The target was a DUF5615 domain-containing protein from Clostridia. Its binding site comprised a stretch of β-strand and the neighbouring helices and loops, where hydrophobic side chains lay among charged ones.

Target sequence: MNFVADESVDRDIVIAIRSSGHMVTYVAEMEPGITDEVVLNLANKLQAVLITSDKDFGEIVFRQGRVAAGVVLVRLMALSQETKARLVAGELNKHLDELRGAFSVITRNRLRIRKMR

Starting minibinder, 73 residues: QNQQEAEIESVLSPETRKEYIKNDPTREQFRTIYRKAAAENPLELTEDEMWILLKSYIAQEREAEAAKKKKQQ

This is the structural model for those sequences.
């Protein structure tokens, strides 16, 4: 599956998702000056799901339909980077078929899915 | 099959891809190659979009190579 991760997503999370067999375009690997508009347009051209830890950004993007393939919001607190990475990769792989077109939230305990049909 | 790989292959030769995995490209080096490719055929991705994709492709290839080296130890 193709993902685009914005700057708010930890690098260890991106590496774990890549290691589980997915393609991730990671904004933090780029030079400053790349706009959100460019990133969102690329996500749609790749049919990629957006991953973000920024709640307000994730909700605005999904509400406006800016990423047709869906949005995953990561809400993990007070965990080691290794544990966060394992949890995110694990939840994404368990629920791959449910991510498209949905607003999905990963918390410590599980993935919650909200659809805007 | 792999849309990211197909897009990169539309502008970069196999030799250039190997070089960029080994040594980071500059934005200017890539811009010259992109503009030449775009002049020959319409491209789906813009220069900025292709640059983003290339940086992530390089990172993933380096991660895969590092994992292979660790496995050989």
């Amino acid at each position: 599956m193709n993902f685009v991760a914005d700057e708010s997503v930890d690098r260890d999370i991106v590496i774990a998702i890549r290691s589980s067999g997915h393609m991730v375009t990671y904004v933090a690997e780029m030079e400053p000056g790349i706009t959100d508009e460019v990133v969102l347009n690329l996500a749609n051209k790749l049919q990629a799901v957006l991953i973000t830890s920024d709640k307000d950004f994730g909700e605005i993007v999904f509400r406006q339909g800016r990423v047709a393939a869906g949005v995953v919001l990561v809400r993990l607190m007070a965990l080691s980077q290794e544990t966060k990475a394992r949890l995110v990769a694990g939840e994404l792989n368990k629920h791959l078929d449910e991510l498209r077109g949905a607003f999905s939230v990963i918390t410590r305990n599980r993935l919650r899915i909200r659809k805007m049909r | 099959q792999n849309q990211q790989e197909a897009e990169i292959e539309s502008v970069l030769s196999p030799e250039t891809r190997k070089e960029y995995i080994k040594n980071d490209p500059t934005r200017e080096q890539f811009r010259t190659i992109y503009r030449k490719a775009a002049a020959e055929n319409p491209l789906e991705l813009t220069e900025d979009e292709m640059w983003i994709l290339l940086k992530s492709y390089i990172a993933q290839e380096r991660e895969a190579e590092a994992a292979k080296k660790k496995k050989q130890q």

All structures and binding outcomes were computed rather than measured, by predicting each complex and scoring its interface.

In the starting model, binder helix 4 supplied most of the interface, running from target L42 and K45, past the M23 to Y26 strand, to I15 and R18. Binder helix 1 touched target M23, K45 and L46. Each new design was made from the best one so far, termed the working design, and compared with it.

The first design carried Q4F+I52L. Binder Q4, in helix 1, had rested on target M23, and I52, in helix 4, on target M30, I34 and L42. Predicted affinity rose, and both substitutions were kept. F4 additionally reached target T25, L52 added target T25 and V27, and binder W51 came against target M30. Fuller hydrophobic coverage was the likely reason, although the two contributions were not separated.

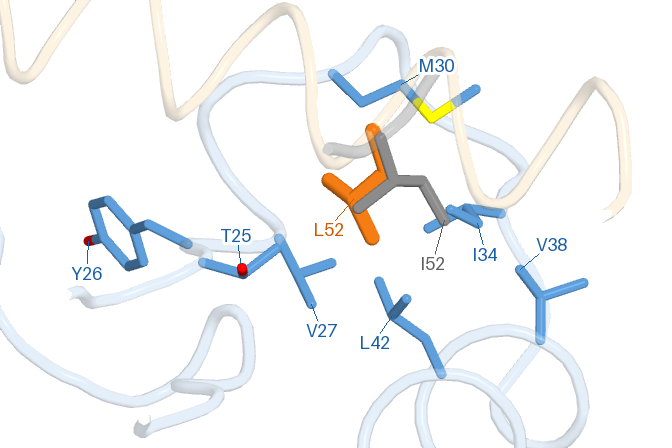
Binder I52L near target T25, V27, M30, I34 and L42, with the old side chain gray, the new one orange and target residues blue. Each close-up shows one of several predicted models, with close polar atoms joined by dashes; only those that persist from model to model count as bonds in the text.

L45I+Q60Y altered a loop leucine lying against target L42 and K45, and a helix 4 glutamine that hydrogen-bonded to target R18 and the backbone of H22 and V24. The design was far inferior by the score and was set aside. No reliable binding pose emerged. Tyrosine probably could not reproduce the amide's hydrogen bonds, but the loop change may also have mattered.

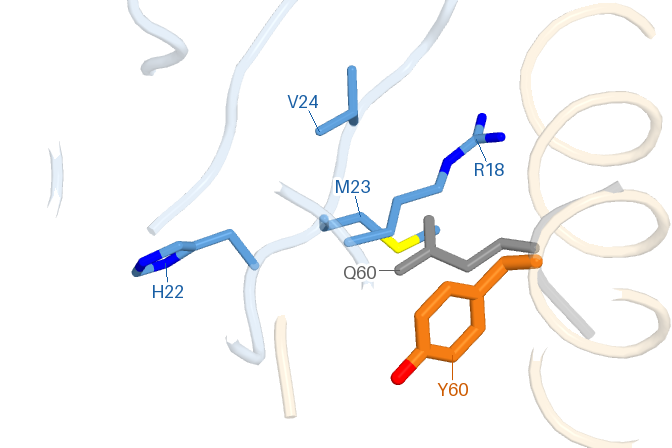
Binder Q60Y beside target R18, H22, M23 and V24.

K18E reversed the charge of a helix 2 residue that had no consistent contact with the target. Predicted affinity was essentially unchanged, and lysine was retained. Binder D48 picked up a contact with target V38, but the new glutamate stayed out of the interface, which presumably explained the tolerance.

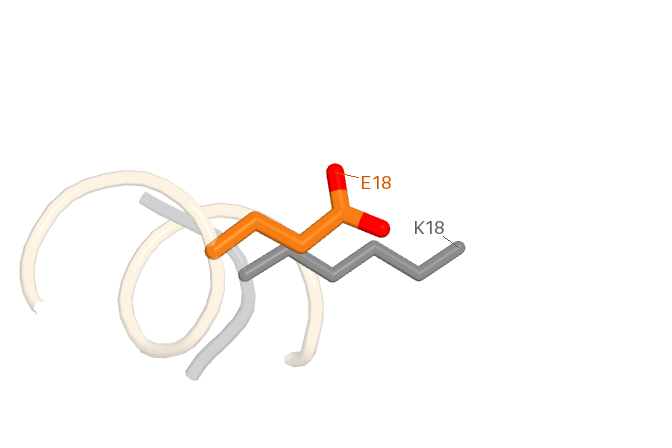
Binder K18E, with no target residue near enough to draw.

L53F+S56D lay within helix 4. Binder L53 had grazed target T25 and L46, while S56 sat against target T25 and hydrogen-bonded to E29 and the Y26 backbone. The pair was predicted to be very harmful and was rejected. The binder could no longer be placed with confidence. Aspartate may have been repelled by target E29, and phenylalanine may have added crowding.

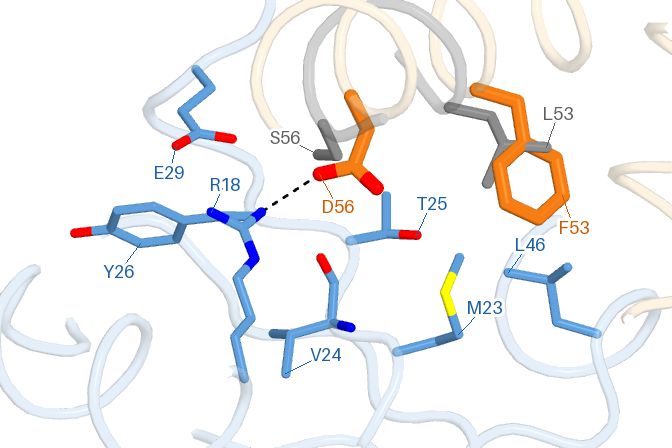
Binder L53F+S56D with target residues including T25, Y26, E29 and L46.

In Q3M+E49K, the helix 1 glutamine had touched target L46, and the helix 4 glutamate had lain against target L42 and formed a salt bridge with target K45. Predicted affinity fell sharply, and neither change was kept. The pose was uncertain, but replacing an ion pair with two facing lysines was a plausible cause. The methionine could not be judged separately.

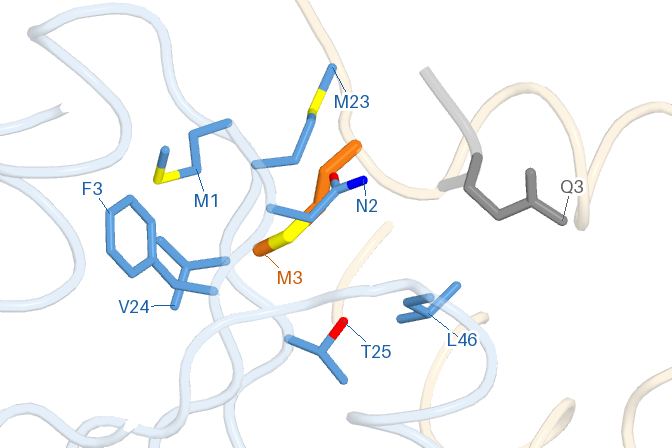
Binder Q3M, superposed on the earlier design's pose, near target N2, M23 and L46.

Q3L+K71A changed the same glutamine beside target L46, along with a helix 4 lysine that made no lasting target contact. The modelled interface improved, and this became the working design. Binder L3 touched target Q47 as well as L46, whereas A71 remained unengaged. The contacts pointed to nonpolar packing by leucine, though this design alone could not establish that.

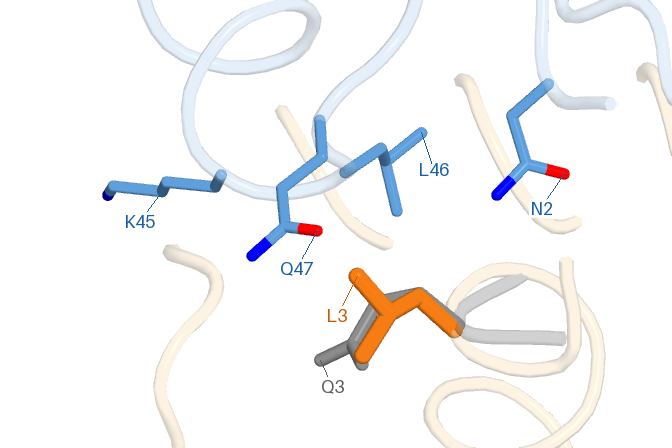
Binder Q3L beside target N2, K45, L46 and Q47.

F4Q+L52I restored two starting residues. Binder F4 had covered target M23 and T25, and L52 had contacted target T25, V27, M30, I34 and L42. The reversion was inferior by the score, so F4 and L52 stayed. The restored residues missed target T25 and V27, and binder E5, W51 and K55 lost their contacts, although L53 gained one with target L46. This again suggested that broader packing over the strand was useful.

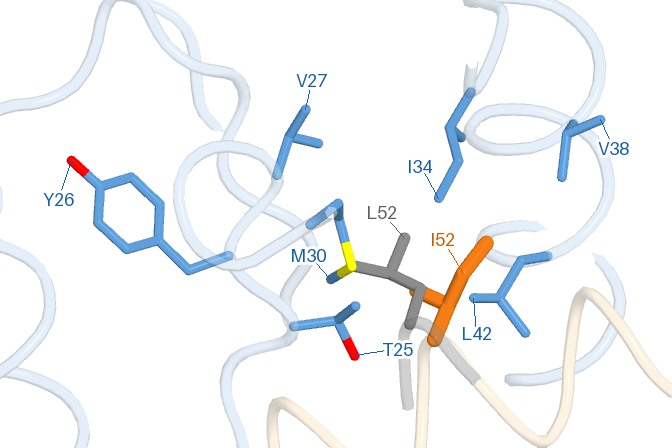
Binder L52I among target T25, V27, M30, I34 and L42.

E49F+L52F put aromatic rings in place of the glutamate paired with target K45 and the leucine seated in the hydrophobic patch around target M30. The modelled interface deteriorated severely, and the design was dropped. No dependable pose remained. Loss of the salt bridge, excess bulk near target L42, or both could have been responsible.

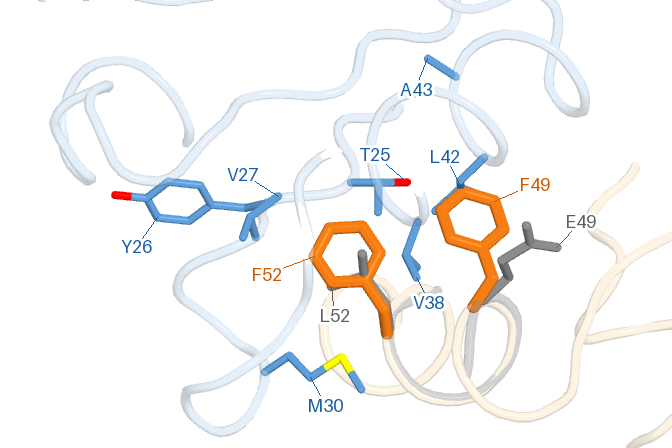
Binder E49F+L52F, overlaid on the earlier design's pose, near target T25, V27, M30, V38 and L42.

Q1Y+S56V replaced the binder's first residue, which had no regular target partner, and the serine bonded to target Y26 and E29. Predicted affinity fell steeply, and the working design stood. The binding geometry was unresolved. Valine lacks the hydroxyl needed for those hydrogen bonds, which seemed a likelier explanation than the terminal change, although neither was tested alone.

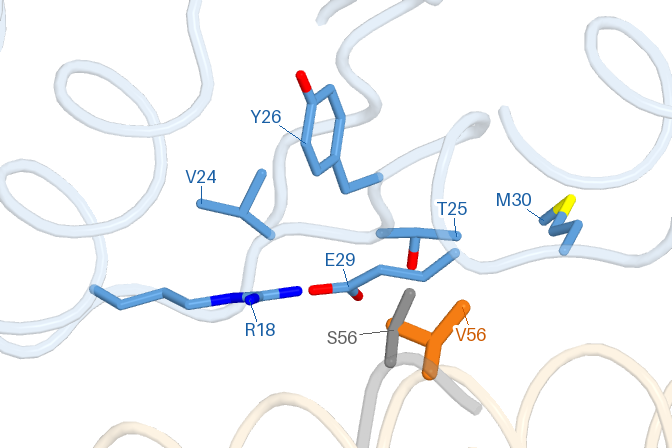
Binder S56V facing target T25, Y26 and E29.

S56E+A59N enlarged that serine and a helix 4 alanine one turn away, both of which contacted target E29. The design was much inferior by the score and was discarded. The prediction gave no trustworthy placement. A longer, acidic side chain at position 56 may have suited neither the close approach to the strand nor the nearby target carboxylate; the asparagine's share was unknown.

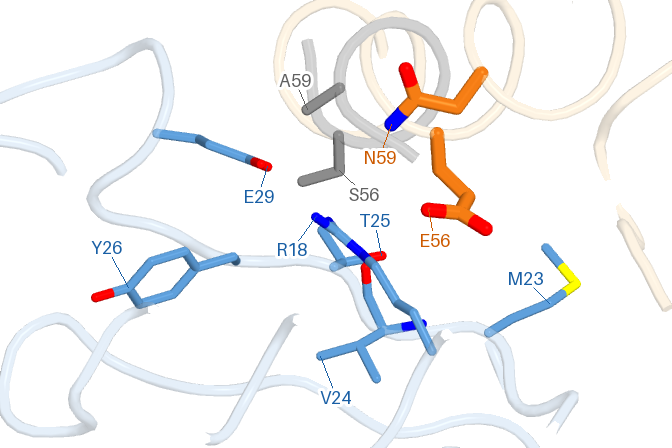
Binder S56E+A59N near target R18, T25, Y26 and E29.

E7I replaced a helix 1 glutamate that only brushed target L46. It was predicted to be harmful and was not adopted. Isoleucine made similarly marginal contact. Binder L53 gained packing against target L46, but binder L3 lost target Q47 and binder K55 lost target E29. Hydrophobicity alone appeared insufficient here, though the local contacts did not clearly explain the decline.

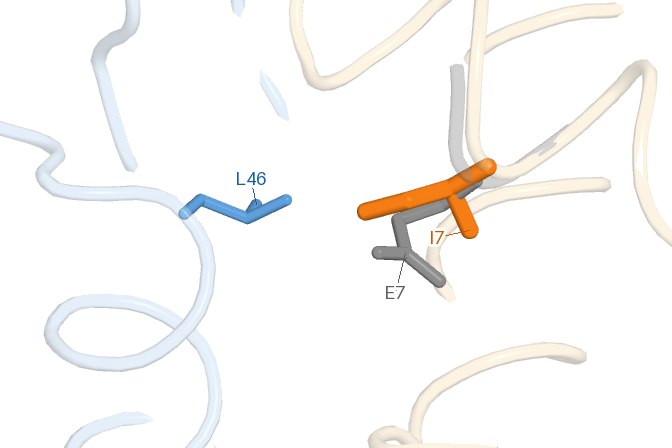
Binder E7I next to target L46.

L45K+E63K introduced lysines at opposite ends of the site. Binder L45 had leaned on target L42 and K45, while E63, in helix 4, touched target I15 and formed a salt bridge with R18, despite lying near the acidic target E29. Predicted affinity fell greatly, and the pair was rejected. The model did not settle on a credible pose. Each lysine would have approached a positive target residue, so repulsion at either end was possible.

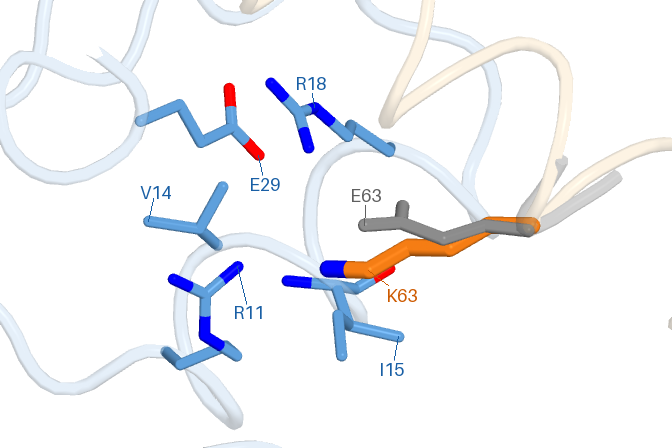
Binder E63K, placed on the earlier design's pose, near target R11, I15, R18 and E29.

E7Y returned to the glutamate at the margin of target L46. The modelled interface improved markedly, and the substitution was carried forward. Y7 lay against target K45 and L46 and hydrogen-bonded to the K45 backbone. Binder N2 also gained a hydrogen bond to target N2, and binder L53 met target L46. Tyrosine probably offered a combination that isoleucine could not: longer reach, a flat packing face and a terminal hydrogen-bond donor.

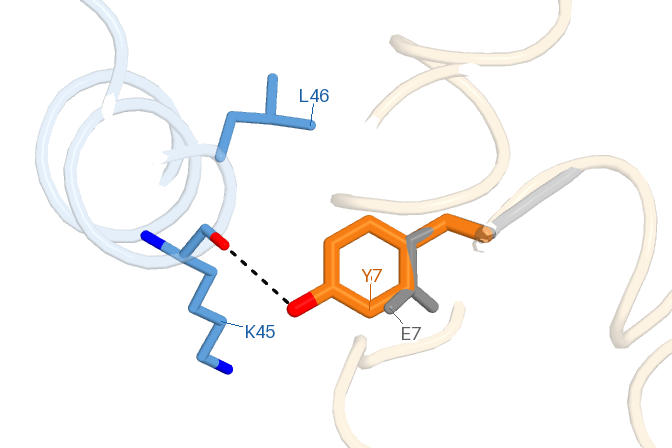
Binder E7Y alongside target K45 and L46.

Q60E exchanged an amide for a carboxylate of nearly the same shape. The glutamine had contacted target M23 and hydrogen-bonded to target R18 and the H22 and V24 backbone. Predicted affinity fell substantially, and Q60 was retained. E60 kept only packing against target R18. Glutamate cannot donate a hydrogen bond to a backbone carbonyl, and the nearby arginine's charge apparently did not compensate.

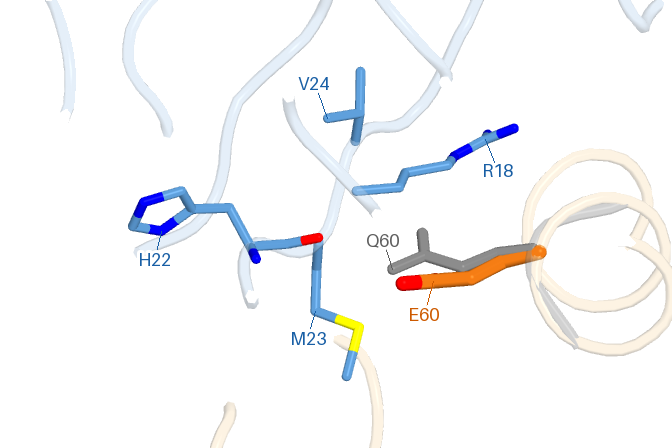
Binder Q60E with target R18, H22, M23 and V24.

L52M lengthened the side chain that spanned target T25, V27, M30, I34 and L42. The design was inferior by the score, and leucine remained. Methionine held target M30, I34 and L42 and added V38, but left T25 and V27; binder W51 and K55 also lost packing on target M30 and E29, respectively. As with isoleucine, shape seemed to matter beyond hydrophobicity.

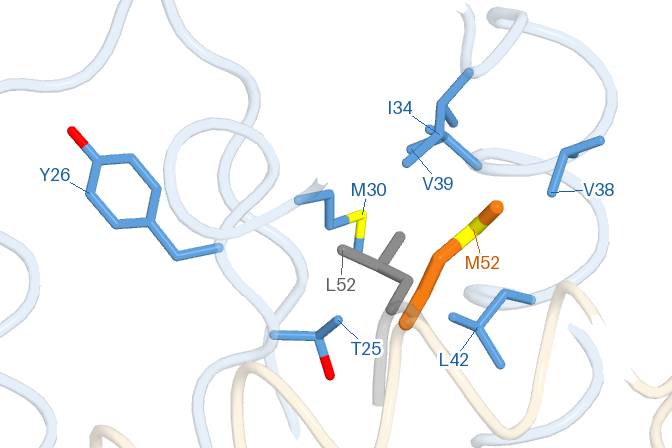
Binder L52M among target T25, M30, I34, V38 and L42.

L3Q restored the starting glutamine where leucine had rested against target L46 and Q47. The modelled interface deteriorated, so L3 was kept. Q3 only skimmed target N2, K45 and L46, and a new salt bridge from binder E63 to target R11 did not offset the loss. This single reversion supported a benefit from L3 itself, probably through closer packing.

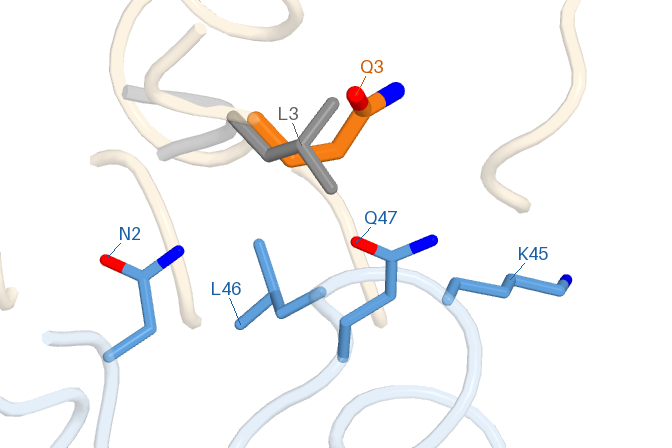
Binder L3Q near target N2, K45, L46 and Q47.

Y7Q+A59Y removed the tyrosine engaging target K45 and L46 and placed another where alanine had touched target E29. The combination was predicted to be strongly harmful and was set aside. Q7 lacked the backbone hydrogen bond and scarcely reached target L46. Y59 found no partner beyond target E29, with which binder K55 lost contact. Losing Y7 probably contributed, although a cost from the bulkier residue 59 could not be excluded.

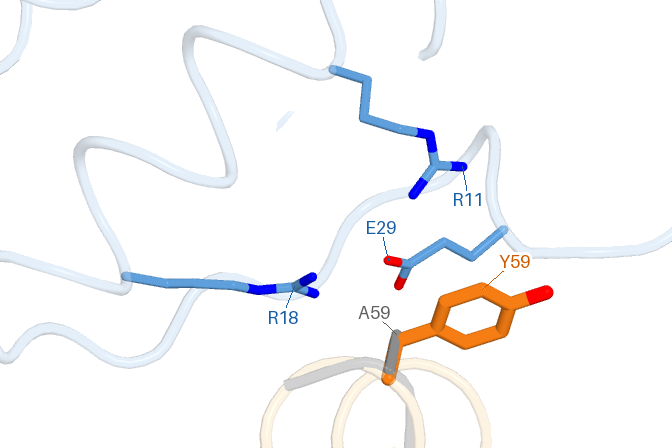
Binder A59Y beside target R11, R18 and E29.

S56I+E63I made two polar helix 4 positions hydrophobic: the serine bonded to target Y26 and E29, and the glutamate paired with target R18. The design was far inferior by the score and was not kept. Its pose was too uncertain for contacts to be read. Isoleucine could supply neither the hydrogen bonds nor the salt bridge, and either loss may have been costly.

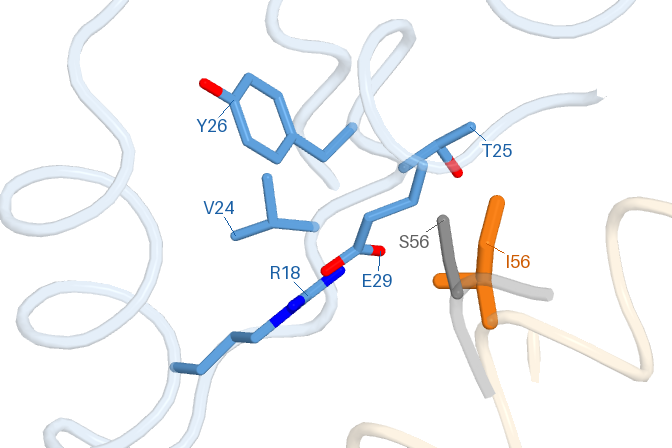
Binder S56I near target V24, T25, Y26 and E29.

F4Q+E63R replaced the ring covering target M23 and T25 and reversed the charge facing target R18. Predicted affinity fell by a wide margin, leaving the working design unchanged. Q4 retained only target M23, while R63 still touched target I15 but lay close to the positive R11 and R18. Binder N2 and E5 lost their contacts, and binder Q60 lost its bond to the target V24 backbone. Repulsion and reduced packing probably acted together.

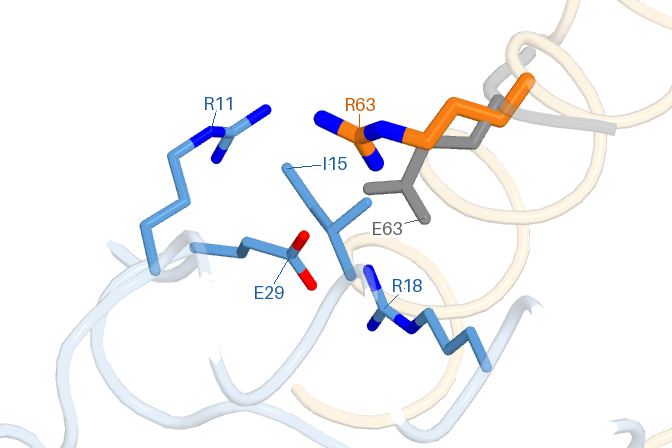
Binder E63R with target R11, I15, R18 and E29.

The best design overall carried Q3L+Q4F+E7Y+I52L+K71A. It was far superior to the starting design by the score, and its interface was predicted with confidence.

Final sequence: QNLFEAYIESVLSPETRKEYIKNDPTREQFRTIYRKAAAENPLELTEDEMWLLLKSYIAQEREAEAAKKKAQQ

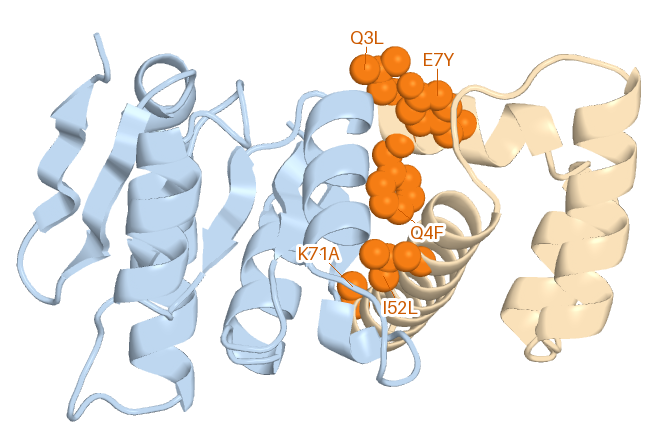
The whole final complex, with the target pale blue, the binder pale orange and side chains that differ from the start as orange spheres.

Taken together, the predictions favored a binder that combined specific hydrogen bonds to the target strand with well-fitted hydrophobic packing nearby. On binder helix 4, this meant glutamine at 60 for target R18 and the H22 and V24 backbone, serine at 56 for target Y26 and E29, and leucine at 52 to bridge target T25 and V27 with M30, I34 and L42. Glutamates at binder 49 and 63 complemented target K45 and R18, and the loop leucine at binder 45 covered target L42 and K45. On helix 1, the predictions favored tyrosine at 7 against target K45 and L46, leucine at 3 against target L46 and Q47, and phenylalanine at 4 over target M23 and T25.

Support was most direct for binder positions 3, 7, 52 and 60, since 4, 45, 49, 56, 59 and 63 were changed only in pairs; 18 and 71 lay outside the interface. The predictions disfavored a carboxylate at 60, methionine at 52 and isoleucine at 7. With the caution due to paired changes, they also disfavored acidic or β-branched hydrophobic residues at 56, aromatic bulk at 49, 52 or 60, and positive charges facing target R11, R18 or K45.